Interviewer: What is the target, and where is its site?

Designer: It is a SpoIIAA-like protein from Pontibacter. A 64-residue minibinder is modelled against helices, a strand and a loop near its C-terminus. Every structure here, and every gain, loss or tie, is a computational estimate rather than a measurement.

Interviewer: The target sequence is: MNAPEKKNAIILAAPITLQNPQGSEFISLSQKQDFLVAKWYGHITSEDVVQAAKAYLQLISATPCPKLLNDKSESTGEWEEANEFLEFEWVPAAVDAGLCCMAHVYSQNMLSSSSEYELFMRAAPQLQMANFTELAPAEEWLAGVRPYR

The binder starts as: SFDEAEEQFLLSLMEAQREVDAAPNPAEAESRAEILRELAEKAPPRLREYIDRVLERIERLQRQ

Folding the sequences together gives this model.
Amino acid sequence: MNAPEKKNAIILAAPITLQNPQGSEFISLSQKQDFLVAKWYGHITSEDVVQAAKAYLQLISATPCPKLLNDKSESTGEWEEANEFLEFEWVPAAVDAGLCCMAHVYSQNMLSSSSEYELFMRAAPQLQMANFTELAPAEEWLAGVRPYR
Amino acid sequence: SFDEAEEQFLLSLMEAQREVDAAPNPAEAESRAEILRELAEKAPPRLREYIDRVLERIERLQRQ
């Protein structure tokens, strides 16, 4: 039984995982407090990014959530071919569905990956986006950021 | 890839942008946005379109 007055809406009652065509789980989607968490695992391809982006969009289209923590600290890969889709299709649709604020967590400097800095440059003009190398600062930023539409 | 000066500029820009977005109220956001505008005047040519788009987002939100 939940308490009668919860401050955070239930957006996702249980974690969801996605598998690549080889059957390996490459992303877990879950909820923490008032934000969704996408945690990536293994070597990520452009096709994986597109699949996950579409699944996330379906989720927030059904139950809006303005905040996303994108944890890429345990993943590798370059997915530059996905960046056009992300910039021109996914980001506008996600913003339209209520996404406002996105924190990225990497294991190393974001500028060492062409896929990552290209995404940042393409997306940050459209929504509030910040990069971190540690989880706790990213969560703190998401708690403090002012979502707006 | 970016040269070293372009990397340092982009890192400074990312930090300034993050601070504007995390401002606790509109007056503080505007104060922090002035730092971002000063950086924009020094933008390397290949980052000009990017920073112009970021400034447009910030100005739009300040008018709300």

What does Arg18→Tyr do in the binder's first helix?

Designer: Arg18 lies against target Ala130, Phe132 and Trp141 and hydrogen-bonds to the Asn131 backbone. The variant is a poorer predicted binder, with no reliable placement. A rigid ring probably cannot reproduce arginine's flexible stem and hydrogen-bonding tip.

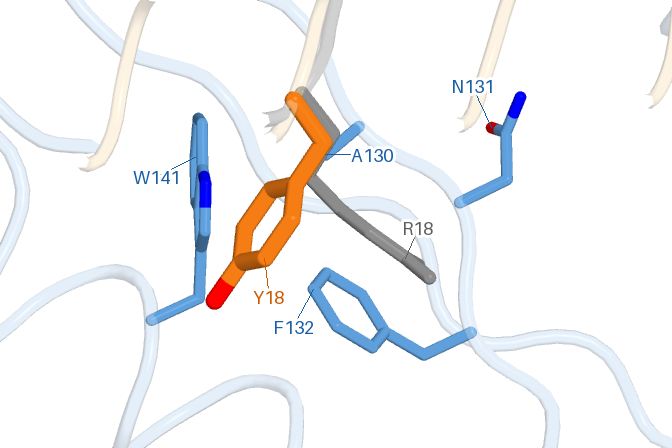
Arg18→Tyr is overlaid on the parent's pose, with the old side chain gray, the new one orange, and target Ala130, Asn131, Phe132 and Trp141 blue. The close-ups each come from a single predicted structure, whose polar contacts are dashed; a bond that most other predictions lack is treated as absent in the text.

Interviewer: What about Asp21→Gly, a turn further along?

Designer: Asp21 touches target Gln128. Glycine comes out ahead in the prediction and joins the parent sequence, the running best on which variants are built. Its backbone hydrogen-bonds to that of target Arg146, perhaps because losing the side chain allows a closer approach. Elsewhere, binder Glu7 and Leu11 meet target Tyr117, while binder Arg53 loses its salt bridge to target Glu87.

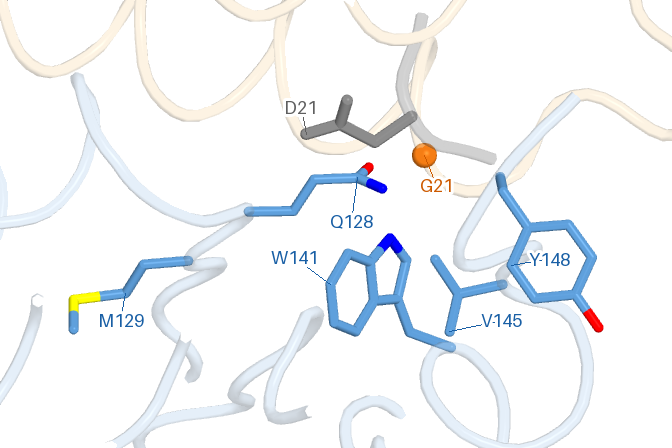
Asp21→Gly is shown with target Gln128, Trp141 and Val145.

Interviewer: And its neighbour, Val20→Ala?

Designer: Val20 has no lasting contact with the target, yet alanine is disfavored by the calculation. It makes no steady contact either, and binder Leu11 leaves target Tyr117. The local contacts don't explain this result.

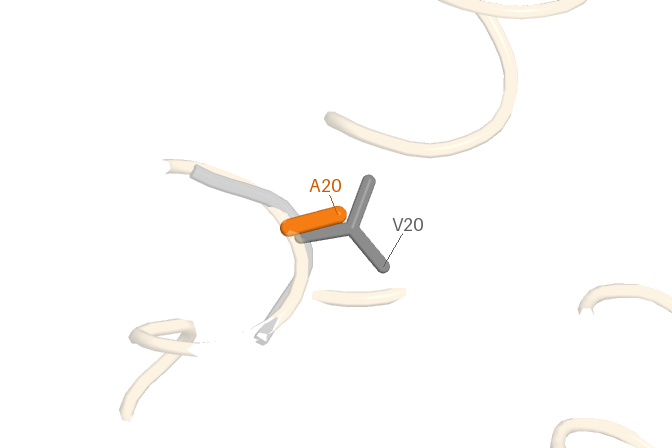
Val20→Ala is shown with no target residue close enough to draw.

Interviewer: How does Met14→Gln fare?

Designer: Met14, in the first helix, rests against target Tyr117, Phe120 and Asn131. The variant is expected to be a weaker binder. Glutamine hydrogen-bonds to Asn131 but gives up Tyr117, suggesting that nonpolar packing matters more on this aromatic patch.

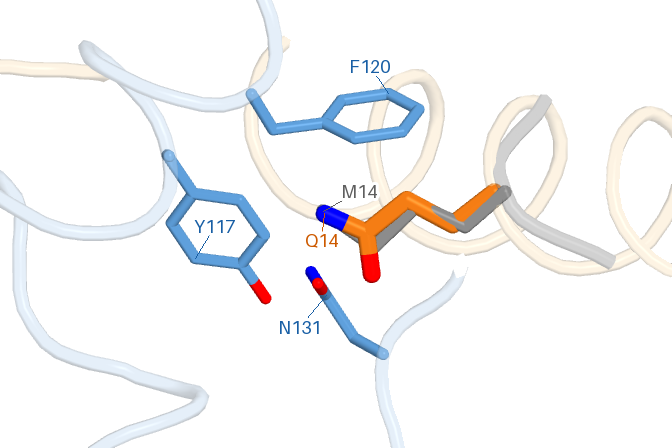
Met14→Gln is shown with target Tyr117, Phe120 and Asn131.

Interviewer: What happens with Phe2→Ile/Arg18→Gln/Arg63→Gln?

Designer: Phe2, in the opening loop, touches target Tyr117, Glu118 and Met121. Arg18 occupies its patch around target Trp141, and Arg63, in the third helix, has no steady partner. The calculation strongly disfavors this variant and cannot place it with confidence. Shortening Phe2 or Arg18 could be responsible, but their effects aren't separated.

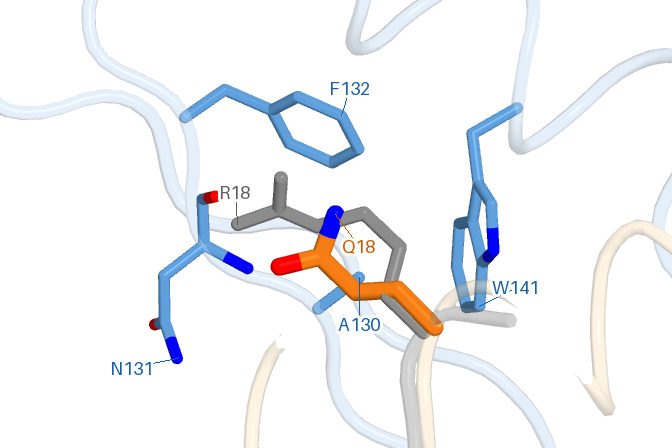
Arg18→Gln is shown with target Ala130, Asn131, Phe132 and Trp141.

Interviewer: And with Leu11→Tyr/Arg57→Ile/Gln62→His?

Designer: Leu11 contacts target Tyr117. In the third helix, Arg57 hydrogen-bonds to the backbone of target Ala124 and lies along Gln126 and Leu127, while Gln62 makes no lasting contact. This is a far poorer predicted binder, and its position is uncertain. Isoleucine's side chain cannot supply that hydrogen bond, though the other mutations may also contribute.

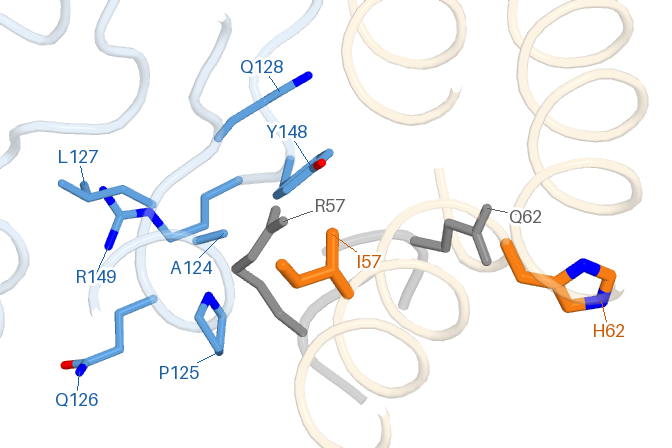
Arg57→Ile/Gln62→His is shown with target Ala124 through Gln128, Tyr148 and Arg149.

Interviewer: What does Tyr50→Leu do?

Designer: Tyr50, in the third helix, leans on target Met121. Leucine is favored by the calculation and enters the parent sequence. It keeps Met121 and adds Pro125, which binder Val54 lets go. A compact aliphatic group may fit this nonpolar surface better. Binder Glu7 also gains a hydrogen bond to target Tyr117.

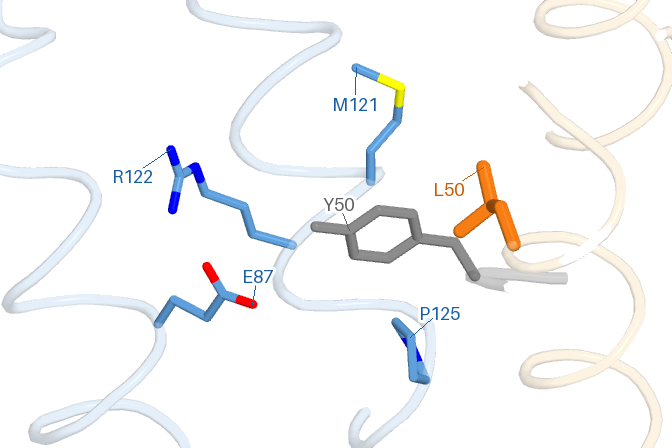
Tyr50→Leu is shown with target Met121, Arg122 and Pro125.

Interviewer: How does Met14→Gln behave in this parent sequence?

Designer: Met14 still touches target Tyr117, Phe120 and Asn131, and the variant comes out behind in the prediction. Glutamine bonds to Asn131 but loses Tyr117, and binder Glu7's hydrogen bond to that tyrosine disappears too. The new polar contact apparently doesn't compensate.

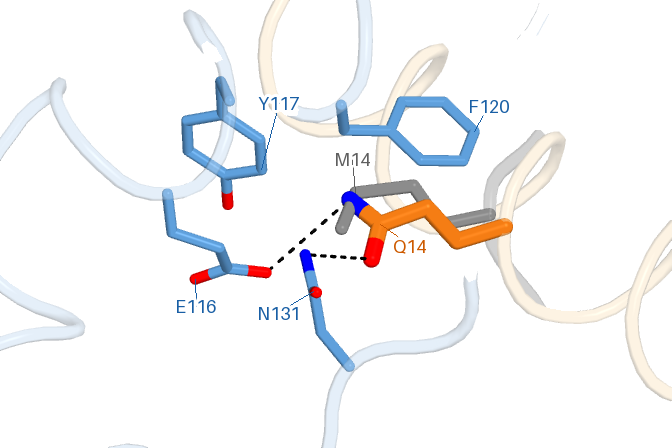
Met14→Gln is shown with target Glu116, Tyr117, Phe120 and Asn131.

Interviewer: What about Phe9→Met/Gln17→Asn/Val54→Ile?

Designer: In the first helix, Phe9 has no steady partner, while Gln17 touches target Phe120 and hydrogen-bonds to the Met129 backbone. Val54, in the third, meets target Ala124. The variant is a better predicted binder, so all three mutations carry forward.

Asn17 keeps glutamine's contacts and adds a hydrogen bond to target Gln128. Ile54 reaches target Phe120 as well as Ala124, and Met9 stays off the interface. Binder Arg57 also gains a bond to the target's Leu127 backbone. The shorter amide and the larger hydrophobic group both plausibly help, but neither is tested alone.

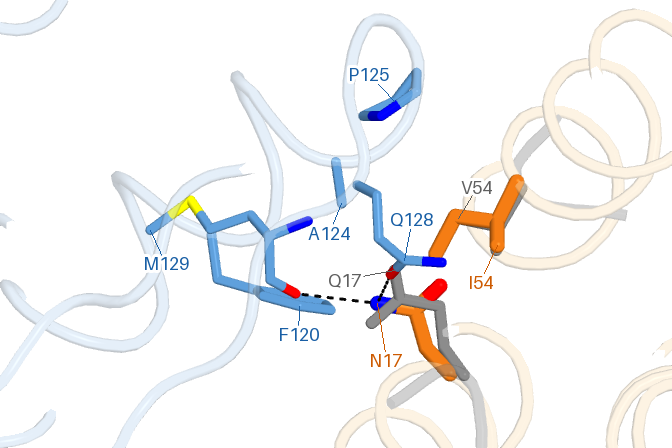
Gln17→Asn/Val54→Ile is shown with target Phe120, Ala124, Gln128 and Met129.

Interviewer: How does Arg18→Ala/Pro26→Ala/Arg57→Gln compare?

Designer: Arg18 covers target Ala130, Phe132 and Trp141, and Arg57 runs along target Ala124 through Gln128. Pro26, in the second helix, has no stable contact. The variant falls far behind in the prediction. Ala18 retains only a backbone hydrogen bond to Trp141, and Ala26 grazes target Arg146. Gln57 switches to the target's Pro125 backbone and Tyr148. Losing the arginines' reach is the likely cost.

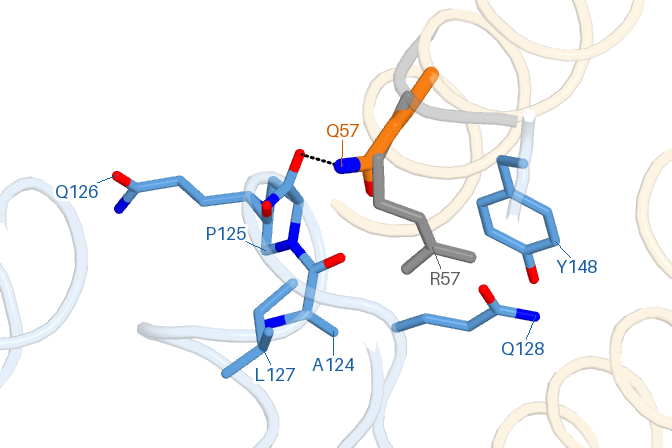
Arg57→Gln is shown with target Ala124 through Gln128 and Tyr148.

Interviewer: And Arg18→Tyr/Ala22→Val/Leu47→Asp?

Designer: Arg18 holds the same patch, nearby Ala22 just brushes target Trp141, and Leu47, in the third helix, now has no steady target contact. This variant is expected to be a much weaker binder, with no dependable pose. Tyr18 is already disfavored alone in the starting design, and a charge at position 47 might also disturb the binder's fold.

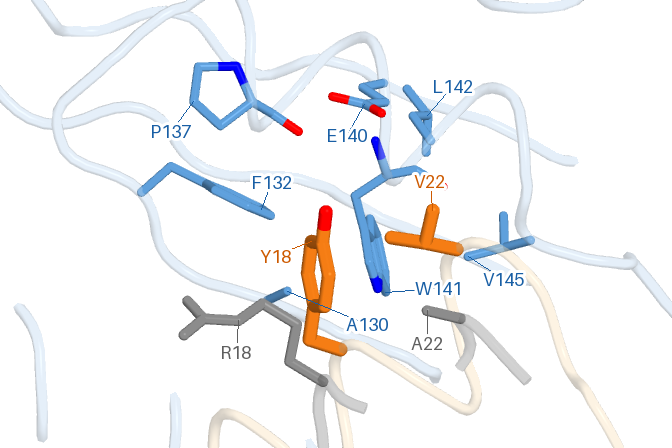
Arg18→Tyr/Ala22→Val is overlaid on the parent's pose beside target Phe132, Trp141 and Val145.

Interviewer: What comes of Met14→Trp/Gly21→Phe/Leu47→Gly?

Designer: Met14 sits on target Tyr117, Phe120 and Asn131. Gly21 skims target Gln128, Trp141, Val145 and Arg146, and Leu47 remains off the interface. The combination is heavily disfavored by the calculation, which finds no convincing placement. Large rings may crowd the interface, and glycine may loosen the third helix.

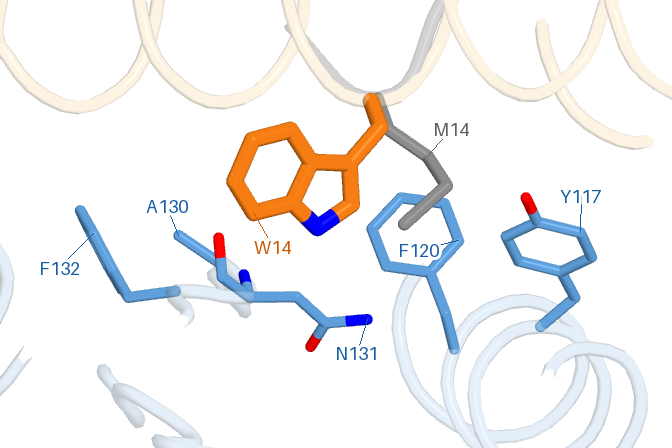
Met14→Trp is overlaid on the parent's pose beside target Tyr117, Phe120 and Asn131.

Interviewer: What about Met14→Gln with Asn17 and Ile54 present?

Designer: Methionine's partners remain target Tyr117, Phe120 and Asn131. The variant is again a poorer predicted binder. It trades Tyr117 packing for a hydrogen bond to Asn131, and binder Asn17 loses its bond to target Gln128. The same result across different parents supports a preference for methionine's nonpolar chain.

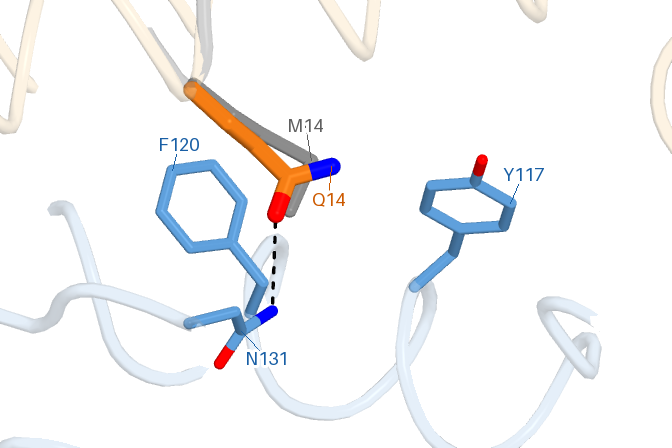
Met14→Gln is shown beside target Tyr117, Phe120 and Asn131.

Interviewer: What does Ala29→Ser do?

Designer: Ala29, in the second helix, has no regular target partner. The prediction is about level, so the parent sequence stays. Serine also remains off the interface, which probably explains the tolerance, although binder Asn17's bond to target Gln128 drops out.

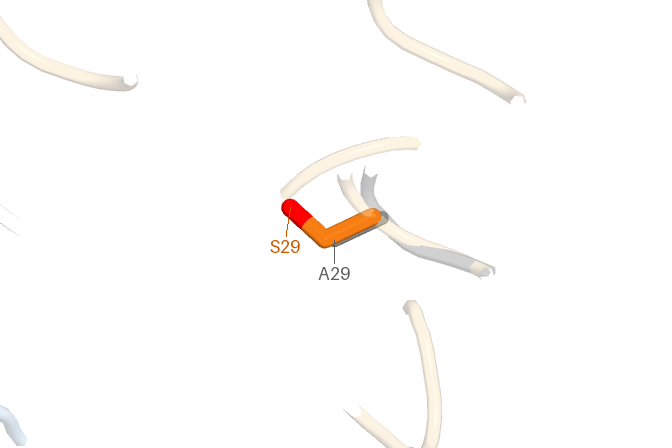
Ala29→Ser is shown with no target residue near enough to draw.

Interviewer: And Leu13→Ile?

Designer: Leu13, in the first helix, lies against target Phe120. The calculation has no real preference, and leucine stays. Isoleucine only grazes that ring, and binder Asn17 again loses its bond to target Gln128, so neither contact seems decisive.

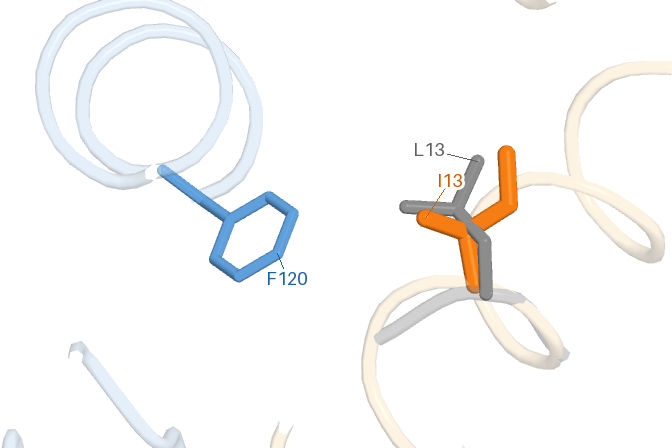
Leu13→Ile is shown with target Phe120.

Interviewer: How does Pro26→Ala fare alone?

Designer: Pro26 makes no lasting target contact. Predicted binding is essentially unchanged, and proline is kept. Alanine only brushes target Arg146. This suggests that the arginine replacements account for the large loss with Arg18→Ala/Pro26→Ala/Arg57→Gln.

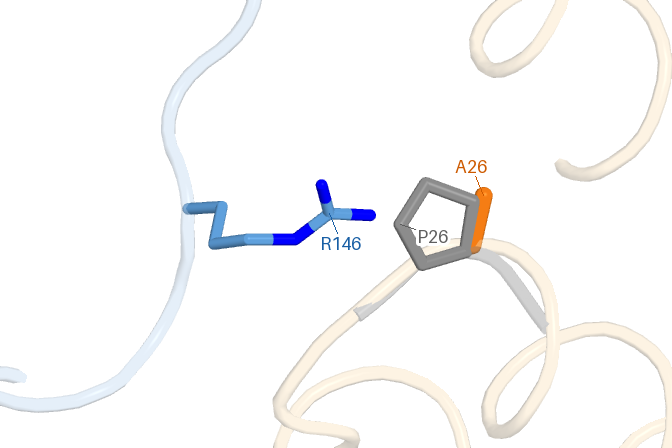
Pro26→Ala is shown with target Arg146.

Interviewer: Which design comes out best overall?

Designer: The one carrying Phe9→Met/Gln17→Asn/Asp21→Gly/Tyr50→Leu/Val54→Ile. It is a far better predicted binder than the start, with a confidently modelled interface. Its sequence is: SFDEAEEQMLLSLMEANREVGAAPNPAEAESRAEILRELAEKAPPRLRELIDRILERIERLQRQ

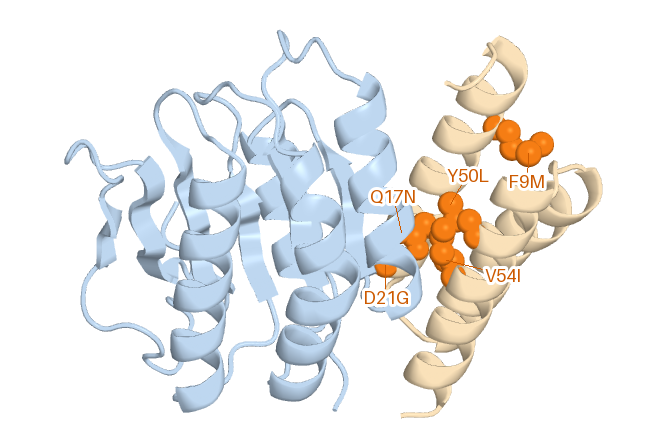
The whole final complex is shown with the target pale blue, the binder pale orange, and side chains that differ from the start as orange spheres.

Interviewer: What does this target want from a binder?

Designer: The predictions favor nonpolar packing across target Tyr117, Phe120, Met121, Ala124 and Pro125. The binder supplies it with flexible Met14 and aliphatic Leu50 and Ile54, supported by Phe2, Leu10, Leu11 and Leu13. They also favor arginine at binder positions 18 and 57, where a long side chain can both pack and hydrogen-bond to the target's backbone. Glycine suits position 21, and a short amide at 17 reaches the target's strand. The evidence for Asn17, Ile54 and Arg57 comes only from combined mutations.

The calculations argue against glutamine at 14, tyrosine at 18 and alanine at 20. With less certainty about the individual causes, they also disfavor shortening the interface arginines, putting bulky rings at 14 and 21, or replacing Leu47 with aspartate or glycine.